Student: The target is the nucleotide exchange factor GrpE from Omegavirus: MSLSRPSTPRKEPERQQVDTRPPGADDLDPVTVEKRIQELVEALDAALLEWRALFRAHKEADRNFDQAYALAKINVDKDVPYNDRGQYATLETMDEREAKDIALEAFKYAEERLDAIKKALSAWQSLSNSIRAAYLNAR

The starting minibinder is: MDFEDIDFSDDDAALRALEELEEEVENALSSSGSGSDEAKQYAELLLRLIRILIRIRRRRRRRRR

Structure prediction before any mutation:
């Protein structure tokens, strides 16, 4: 009997960084190698989606800064001396510039992460192929 | 909810989505005390971005009045 509502179910697991280390000389267990490959494939799919989202966020922040700066120059307070209009626009758009910079940093992080996953997957797939070839040749 | 779900063409909808995303990331950070340092750094970077975007949109909304 459960008339009382249970606690809200936990949200999806937090974003975990998959281990992207390349295989070493002791990574010869085929079960472990295949498990690692599966983990990296799942991580690759997630990383591609995140890369796309952060690419769009970066481009949006970049466009938003350009627009905000142009509008600030156009709408400068008429009491501001003409030679100070650039300084006025800069001060009015410091948040938009910061957002542009942070979004670029986040996008670059996602891109580096995606590259690391691709490289790790390629290395573990090569090890898997070598293990398979060794089994076929061993008797 | 991810950044990809946010419709930036509607300022009020974008603000609500960003506020929801802020809460999700904050909850993930507080519940992942044993997560990797890299994952924590990334989540903190995302949180900084979300917060500045919220501030910009709130200021823009105030200026429309």
């Amino acid at each position: 009997m459960s008339l009382s509502r249970p606690s809200t179910p936990r949200k999806e697991p937090e974003r975990q960084q998959v281990d992207t280390r390349p295989p070493g000389a002791d990574d010869l267990d085929p079960v472990t190698v295949e498990k690692r490959i599966q983990e990296l494939v799942e991580a690759l799919d997630a990383a591609l989606l995140e890369w796309r989202a952060l690419f769009r966020a970066h481009k949006e922040a970049d466009r938003n800064f350009d627009q905000a700066y142009a509008l600030a120059k156009i709408n400068v307070d008429k009491d501001v001396p003409y030679n100070d209009r650039g300084q006025y626009a800069t001060l009015e758009t410091m948040d938009e510039r910061e957002a542009k910079d942070i979004a670029l940093e986040a996008f670059k992080y996602a891109e580096e992460r995606l590259d690391a996953i691709k490289k790790a997957l390629s290395a573990w797939q090569s090890l898997s192929n070598s293990i398979r070839a060794a089994y076929l040749n061993a008797r | 909810m991810d950044f990809e779900d946010i419709d930036f063409s509607d300022d009020d909808a974008a603000l609500r989505a960003l506020e929801e995303l802020e809460e999700e990331v904050e909850n993930a950070l507080s519940s992942s005390g044993s997560g990797s340092d890299e994952a924590k750094q990334y989540a903190e970077l995302l949180l900084r971005l979300i917060r500045i975007l919220i501030r910009i949109r709130r200021r823009r909304r105030r200026r429309r009045r």

Tutor: All structures and mutation effects here come from computational prediction, not measurement.

Student: Is the target predicted to be bound less tightly after Leu53Arg?

Tutor: Yes, far less tightly. Leu53, on the binder's second helix, only grazes target Ala99, and arginine leaves no reliable pose. A long, charged side chain probably fits poorly beside that small nonpolar residue. The starting design remains the parent, the best so far.

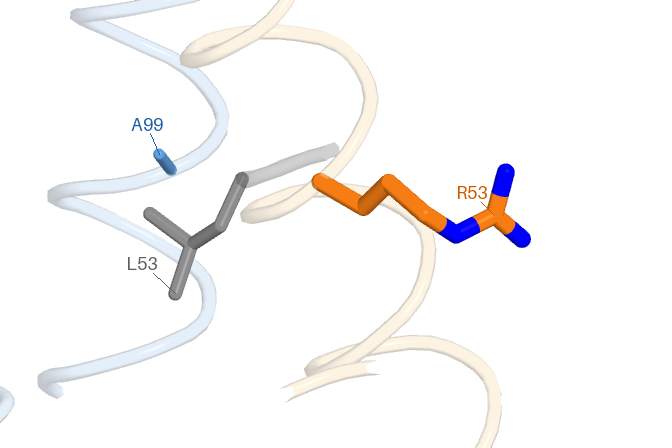
Leu53Arg laid onto the parent's pose near target Ala99, with the old side chain gray, the new one orange and target residues blue. The close-ups each come from a single predicted structure, whose polar contacts are dashed; a bond that most other predictions lack is treated as absent in the text.

Student: Should Leu45Thr+Arg63Phe be considered a downgrade from the parent?

Tutor: Yes, a predicted downgrade. Both sit on the second helix. Thr45 keeps leucine's contacts with target Glu105 and Ala106 and adds Tyr109, but uncharged Phe63 gives up the salt bridge to target Glu92. Binder Glu38 also loses its backbone hydrogen bond to target Tyr109. Either mutation could be responsible.

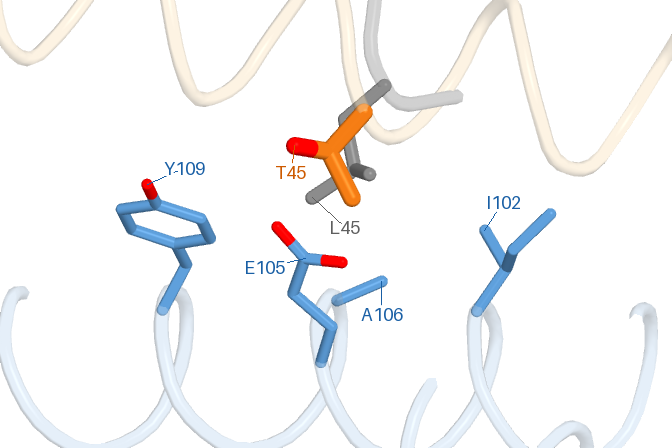
Leu45Thr beside target Ile102, Glu105, Ala106 and Tyr109.

Student: Tighter or looser binding after Ser36Tyr+Arg48Glu+Leu53Thr?

Tutor: Much looser, by prediction, with no dependable pose. In the parent, loop residue Ser36 brushes target Gln17, and Arg48 lies against target Ile102. Glutamate at 48 might be repelled by the target's nearby Glu98 and Glu105, but Leu53 is lost too, so the cause stays open.

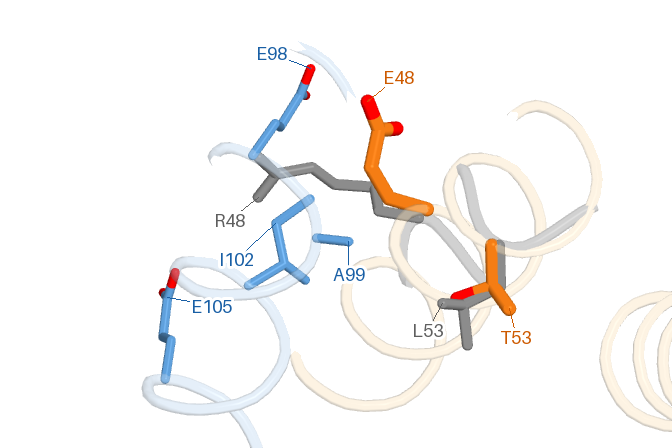
Arg48Glu and Leu53Thr laid onto the parent's pose near target Glu98, Ala99, Ile102 and Glu105.

Student: Does Ala28Tyr+Arg48Lys show enhanced predicted affinity over the parent?

Tutor: No, diminished. On the first helix, Tyr28 reaches target Glu14, where alanine had no lasting contact. Lys48 keeps the positive charge and still rests on target Ile102, while binder Leu49 picks up target Ala99. These contacts don't explain the decline.

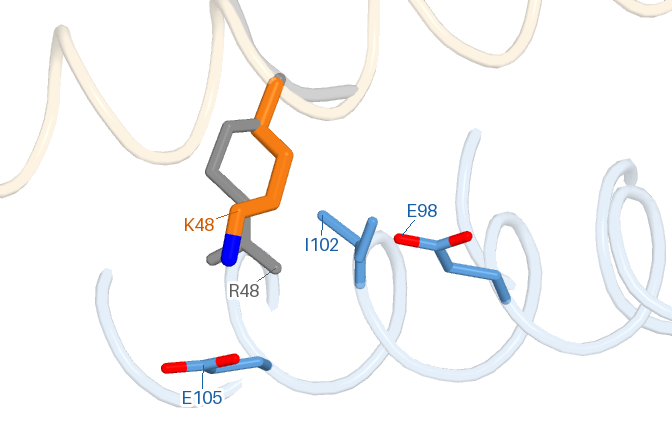
Arg48Lys beside target Glu98, Ile102 and Glu105.

Student: Would Ala39Glu+Leu45Phe make the binder better?

Tutor: Probably not; it looks far worse, and the predicted pose is uncertain. Ala39 sits at the fringe by target Gln17, while Leu45 lies against target Glu105 and Ala106. A rigid ring may crowd that spot, or the new charge at 39 may be unwelcome.

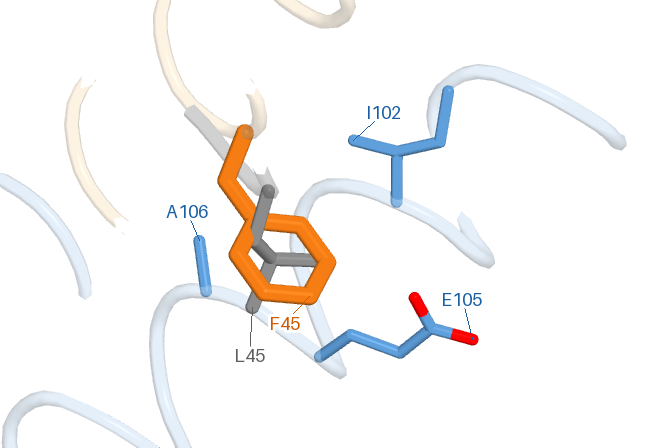
Leu45Phe beside target Ile102, Glu105 and Ala106.

Student: Is binding expected to weaken after Asp2Glu+Phe3Asp+Leu49Gly?

Tutor: Yes, sharply, and no convincing pose emerges. In the parent's opening loop, Asp2 pairs with target Arg15 and Phe3 covers target Leu54, while Leu49 nestles against target Ile102 and Ala103. Stripping away both hydrophobic side chains could well undo the interface, and glycine also tends to destabilize a helix.

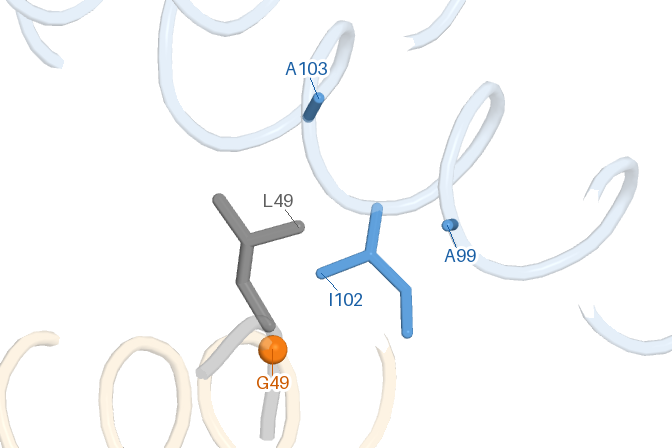
Leu49Gly laid onto the parent's pose near target Ala99, Ile102 and Ala103.

Student: Does Ala39Ser+Tyr42Lys+Ile56Asn count as a step down from the parent?

Tutor: Yes, a large one in the prediction, again without a trustworthy pose. Binder Tyr42 hydrogen-bonds to target Glu50 and rests on target Leu54 and Tyr109. Farther along the second helix, Ile56 leans on target Asp95 and Glu96. Losing nonpolar surface at both places may be too much, though Ser39 could contribute.

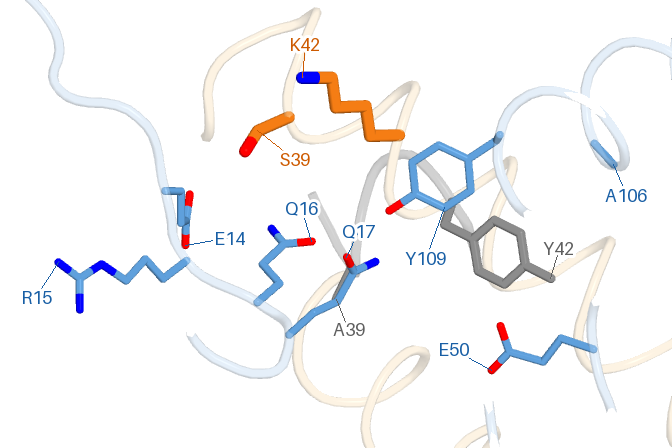
Tyr42Lys and Ala39Ser near target Gln17, Glu50, Ala106 and Tyr109.

Student: Tighter or looser after Phe8Tyr?

Tutor: Much tighter, as modelled. In the opening loop, Phe8 lay against target Glu60; tyrosine keeps that contact and adds target Ala57. Binder Ile6 gains a backbone hydrogen bond to target Arg56, although the salt bridges from binder Asp2 to target Arg15 and binder Arg55 to target Glu98 disappear. A ring with a polar tip may suit this partly charged surface and seat the loop better. This becomes the parent.

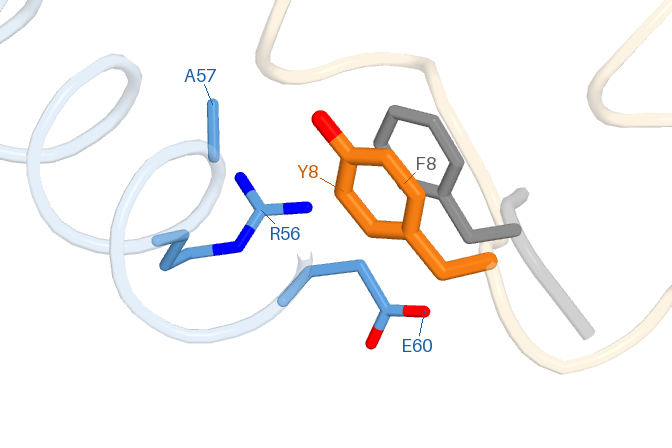
Phe8Tyr beside target Arg56, Ala57 and Glu60.

Student: Does Tyr42Arg enhance the computed affinity?

Tutor: No, it is greatly diminished. Arginine forms a salt bridge with target Glu50, but gives up the ring's packing and comes close to target Arg113, a like charge. The binder shifts, losing the contacts of its Ile6 with target Arg56 and its Tyr8 with target Ala57. The new ion pair apparently cannot offset all that.

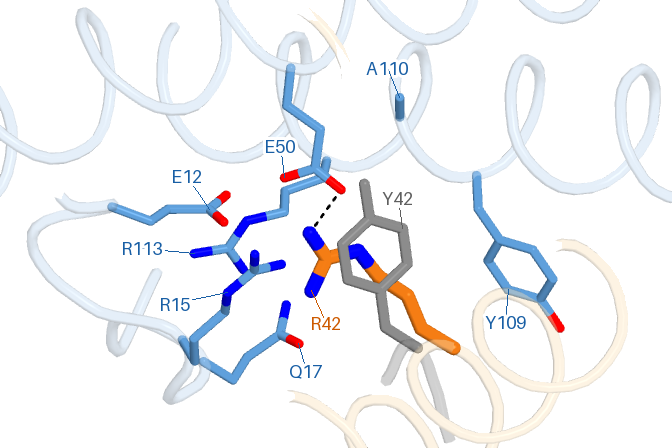
Tyr42Arg near target Glu50, Tyr109 and Arg113.

Student: Would Glu4Ala+Tyr42Arg improve the binder?

Tutor: Probably, yes; it is predicted to beat the parent. Arg42 again pairs with target Glu50, and this time lies against target Tyr109. In the loop, Glu4 rested on target Ala53, whereas Ala4 makes a backbone hydrogen bond to target Arg56. Since Tyr42Arg alone does badly, Glu4Ala makes the difference in this background, perhaps by letting the loop settle. Both mutations carry forward.

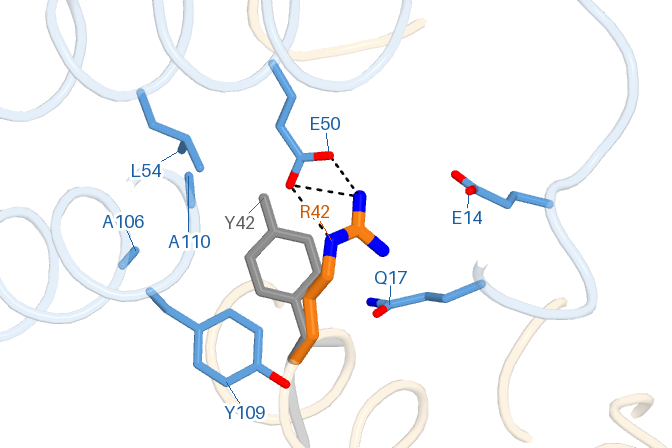
Tyr42Arg near target Glu50, Leu54 and Tyr109.

Student: Will the modelled grip on the target loosen after Ile52Ala+Arg59Lys?

Tutor: No, it stays about equally tight. On the second helix, Ala52 keeps target Ala99 but loses Asp95. Lys59 also lets go of target Asp95, while keeping the salt bridge to Glu96 and hydrogen-bonding to the backbone of Glu92. Binder Leu45, Arg55 and Ile56 gain packing, so gains and losses may cancel. The parent stays.

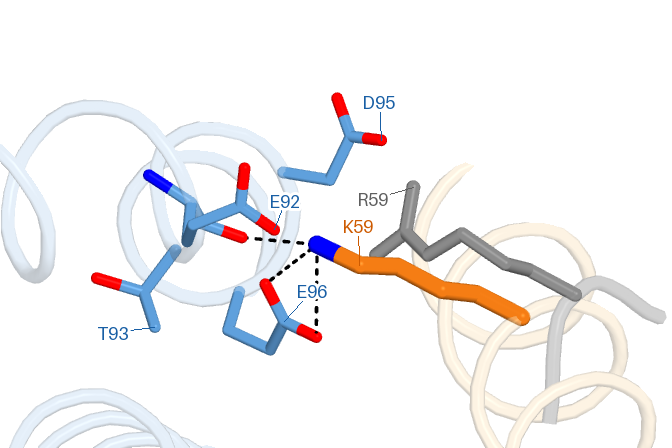
Arg59Lys beside target Glu92, Thr93, Asp95 and Glu96.

Student: Should we regard Leu46Met+Arg55Tyr as a downgrade?

Tutor: Yes, a large predicted downgrade. Met46 touches target Leu54 just as leucine did. Tyr55 lies against target Asp95 but cannot reproduce arginine's salt bridge, and binder Tyr8 slips off target Ala57. Losing a positive charge on this acidic patch is a plausible cause, though methionine cannot be ruled out.

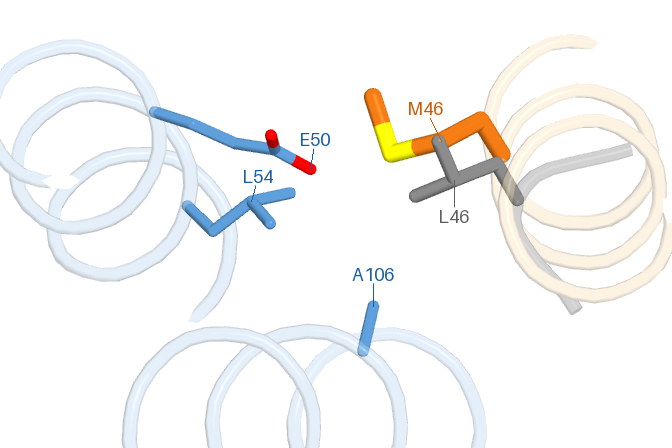
Leu46Met beside target Glu50, Leu54 and Ala106.

Student: Tighter or looser with Ile52Ala alone?

Tutor: Looser, the prediction says. Alanine still meets target Ala99 but cannot reach Asp95, and extra packing by binder Arg42 and Leu45 doesn't make up for it. Isoleucine's bulk seems useful here. Because the same mutation is neutral alongside Arg59Lys, the lysine probably compensates in that design.

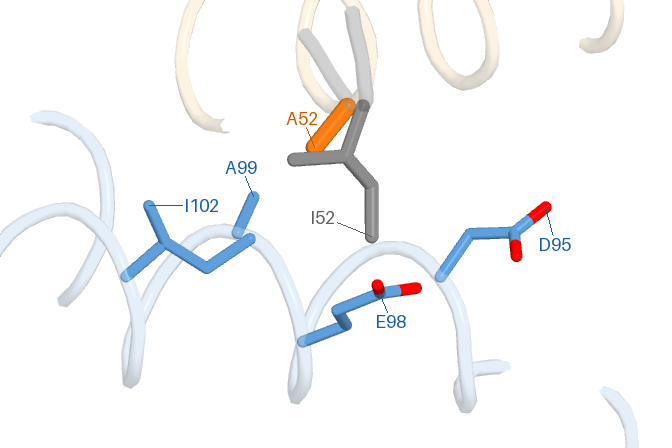
Ile52Ala beside target Asp95, Glu98, Ala99 and Ile102.

Student: Is predicted affinity enhanced by Arg57Gln?

Tutor: No, severely diminished. Binder Arg57 reaches from the second helix to form a salt bridge with target Glu60, while the shorter, neutral glutamine holds no lasting contact. The pose moves, with binder Leu49 gaining target Ala99 and binder Tyr8 losing target Ala57. That bridge probably helps position the whole binder, including the loop that shares target Glu60.

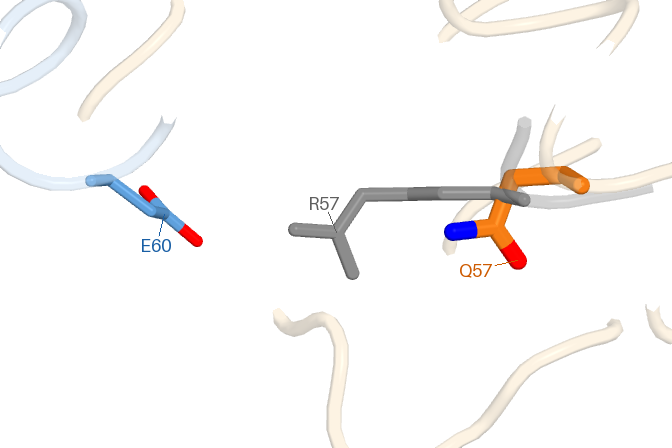
Arg57Gln beside target Glu60.

Student: Would Ser31Val+Leu49Met+Arg55His make a better binder?

Tutor: Probably not; it looks far worse, with no reliable predicted pose. Loop residue Ser31 only skims target Arg15. Methionine may fit target Ile102 and Ala103 less well than branched leucine, and histidine, mostly uncharged, is a poor substitute for arginine opposite target Asp95. Their effects can't be separated.

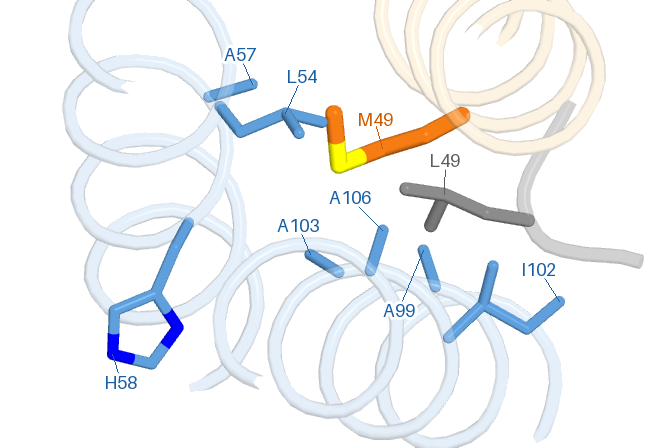
Leu49Met near target Leu54, Ala99, Ile102 and Ala103.

Student: Is the target expected to be held less tightly after Ala39Val+Arg42Tyr?

Tutor: No, about equally tightly. Val39 brushes target Gln16 instead of Gln17. The restored Tyr42 trades the salt bridge with target Glu50 for a hydrogen bond, and packs against target Glu50, Leu54 and Tyr109. With Ala4 present, either residue seems workable at 42, although valine could mask a difference. The parent keeps Ala39 and Arg42.

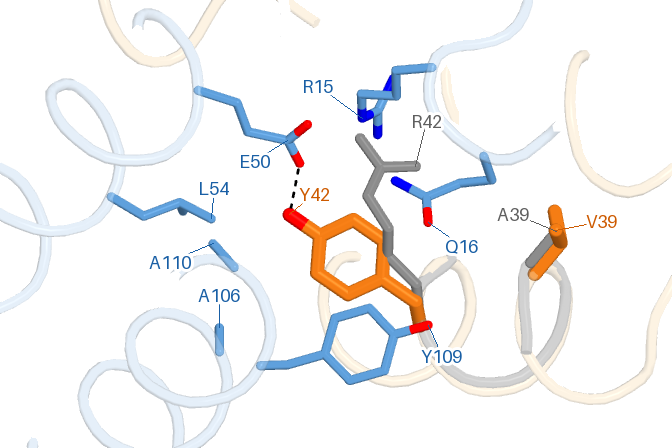
Arg42Tyr and Ala39Val near target Gln16, Glu50, Leu54 and Tyr109.

Student: Is Met1Val+Leu46His+Arg59Lys a downgrade from the parent?

Tutor: No, a predicted upgrade, and it carries forward. Neither residue at position 1 keeps contact with the target, and His46 rests on target Leu54 as leucine did. Lys59 retains the salt bridge to target Asp95 but not Glu96, while binder Leu45 gains target Tyr109. Lysine's apparent help alongside Ile52Ala makes it a candidate, but the contacts don't clearly explain the gain, and no mutation here can take sole credit.

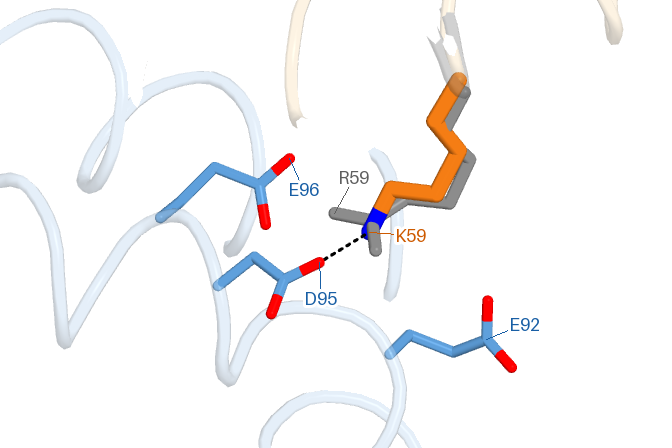
Arg59Lys beside target Glu92, Asp95 and Glu96.

Student: Which design comes out best overall?

Tutor: That last one, with Met1Val+Glu4Ala+Phe8Tyr+Tyr42Arg+Leu46His+Arg59Lys. It is predicted to bind far better than the start, with a confidently modelled interface.

Its sequence is: VDFADIDYSDDDAALRALEELEEEVENALSSSGSGSDEAKQRAELHLRLIRILIRIRRKRRRRRR

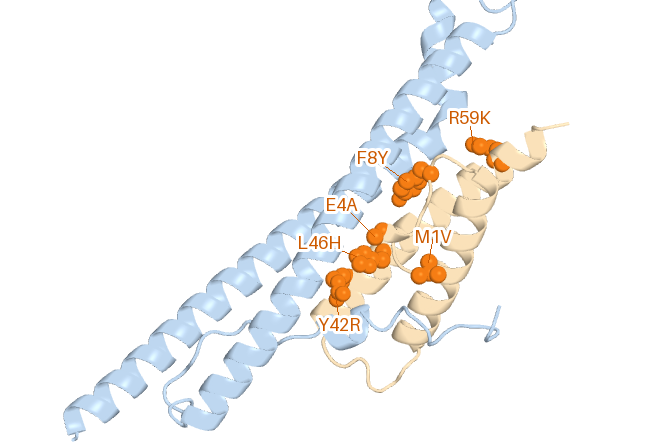
The whole final complex, with the target pale blue, the binder pale orange and side chains that differ from the start as orange spheres.

Student: So what does this target want from a binder?

Tutor: The predictions favor a helix with a nonpolar stripe bordered by positive charges. Binder Leu45, Leu49, Ile52 and Ile56 follow the target helix from Tyr109 back to Asp95. Binder Arg57 pairs with target Glu60, Arg55 and Lys59 with target Asp95, Arg48 with target Glu105, and Arg63 with target Glu92. Of these bridges, only that of Arg57 is tested alone.

They also favor a well-seated opening loop, with Tyr8 against target Ala57 and Glu60, Phe3 on target Leu54, and a small alanine at 4. Binder position 42 accepts tyrosine opposite target Glu50, or arginine when Ala4 accompanies it, and position 46 accepts leucine or histidine against target Leu54.

The changes to avoid are arginine at binder position 53, neutralizing Arg57, and shrinking Ile52 on its own. Replacing Leu45, Leu49 or Arg55 also looks risky, though that evidence comes only from combined mutations.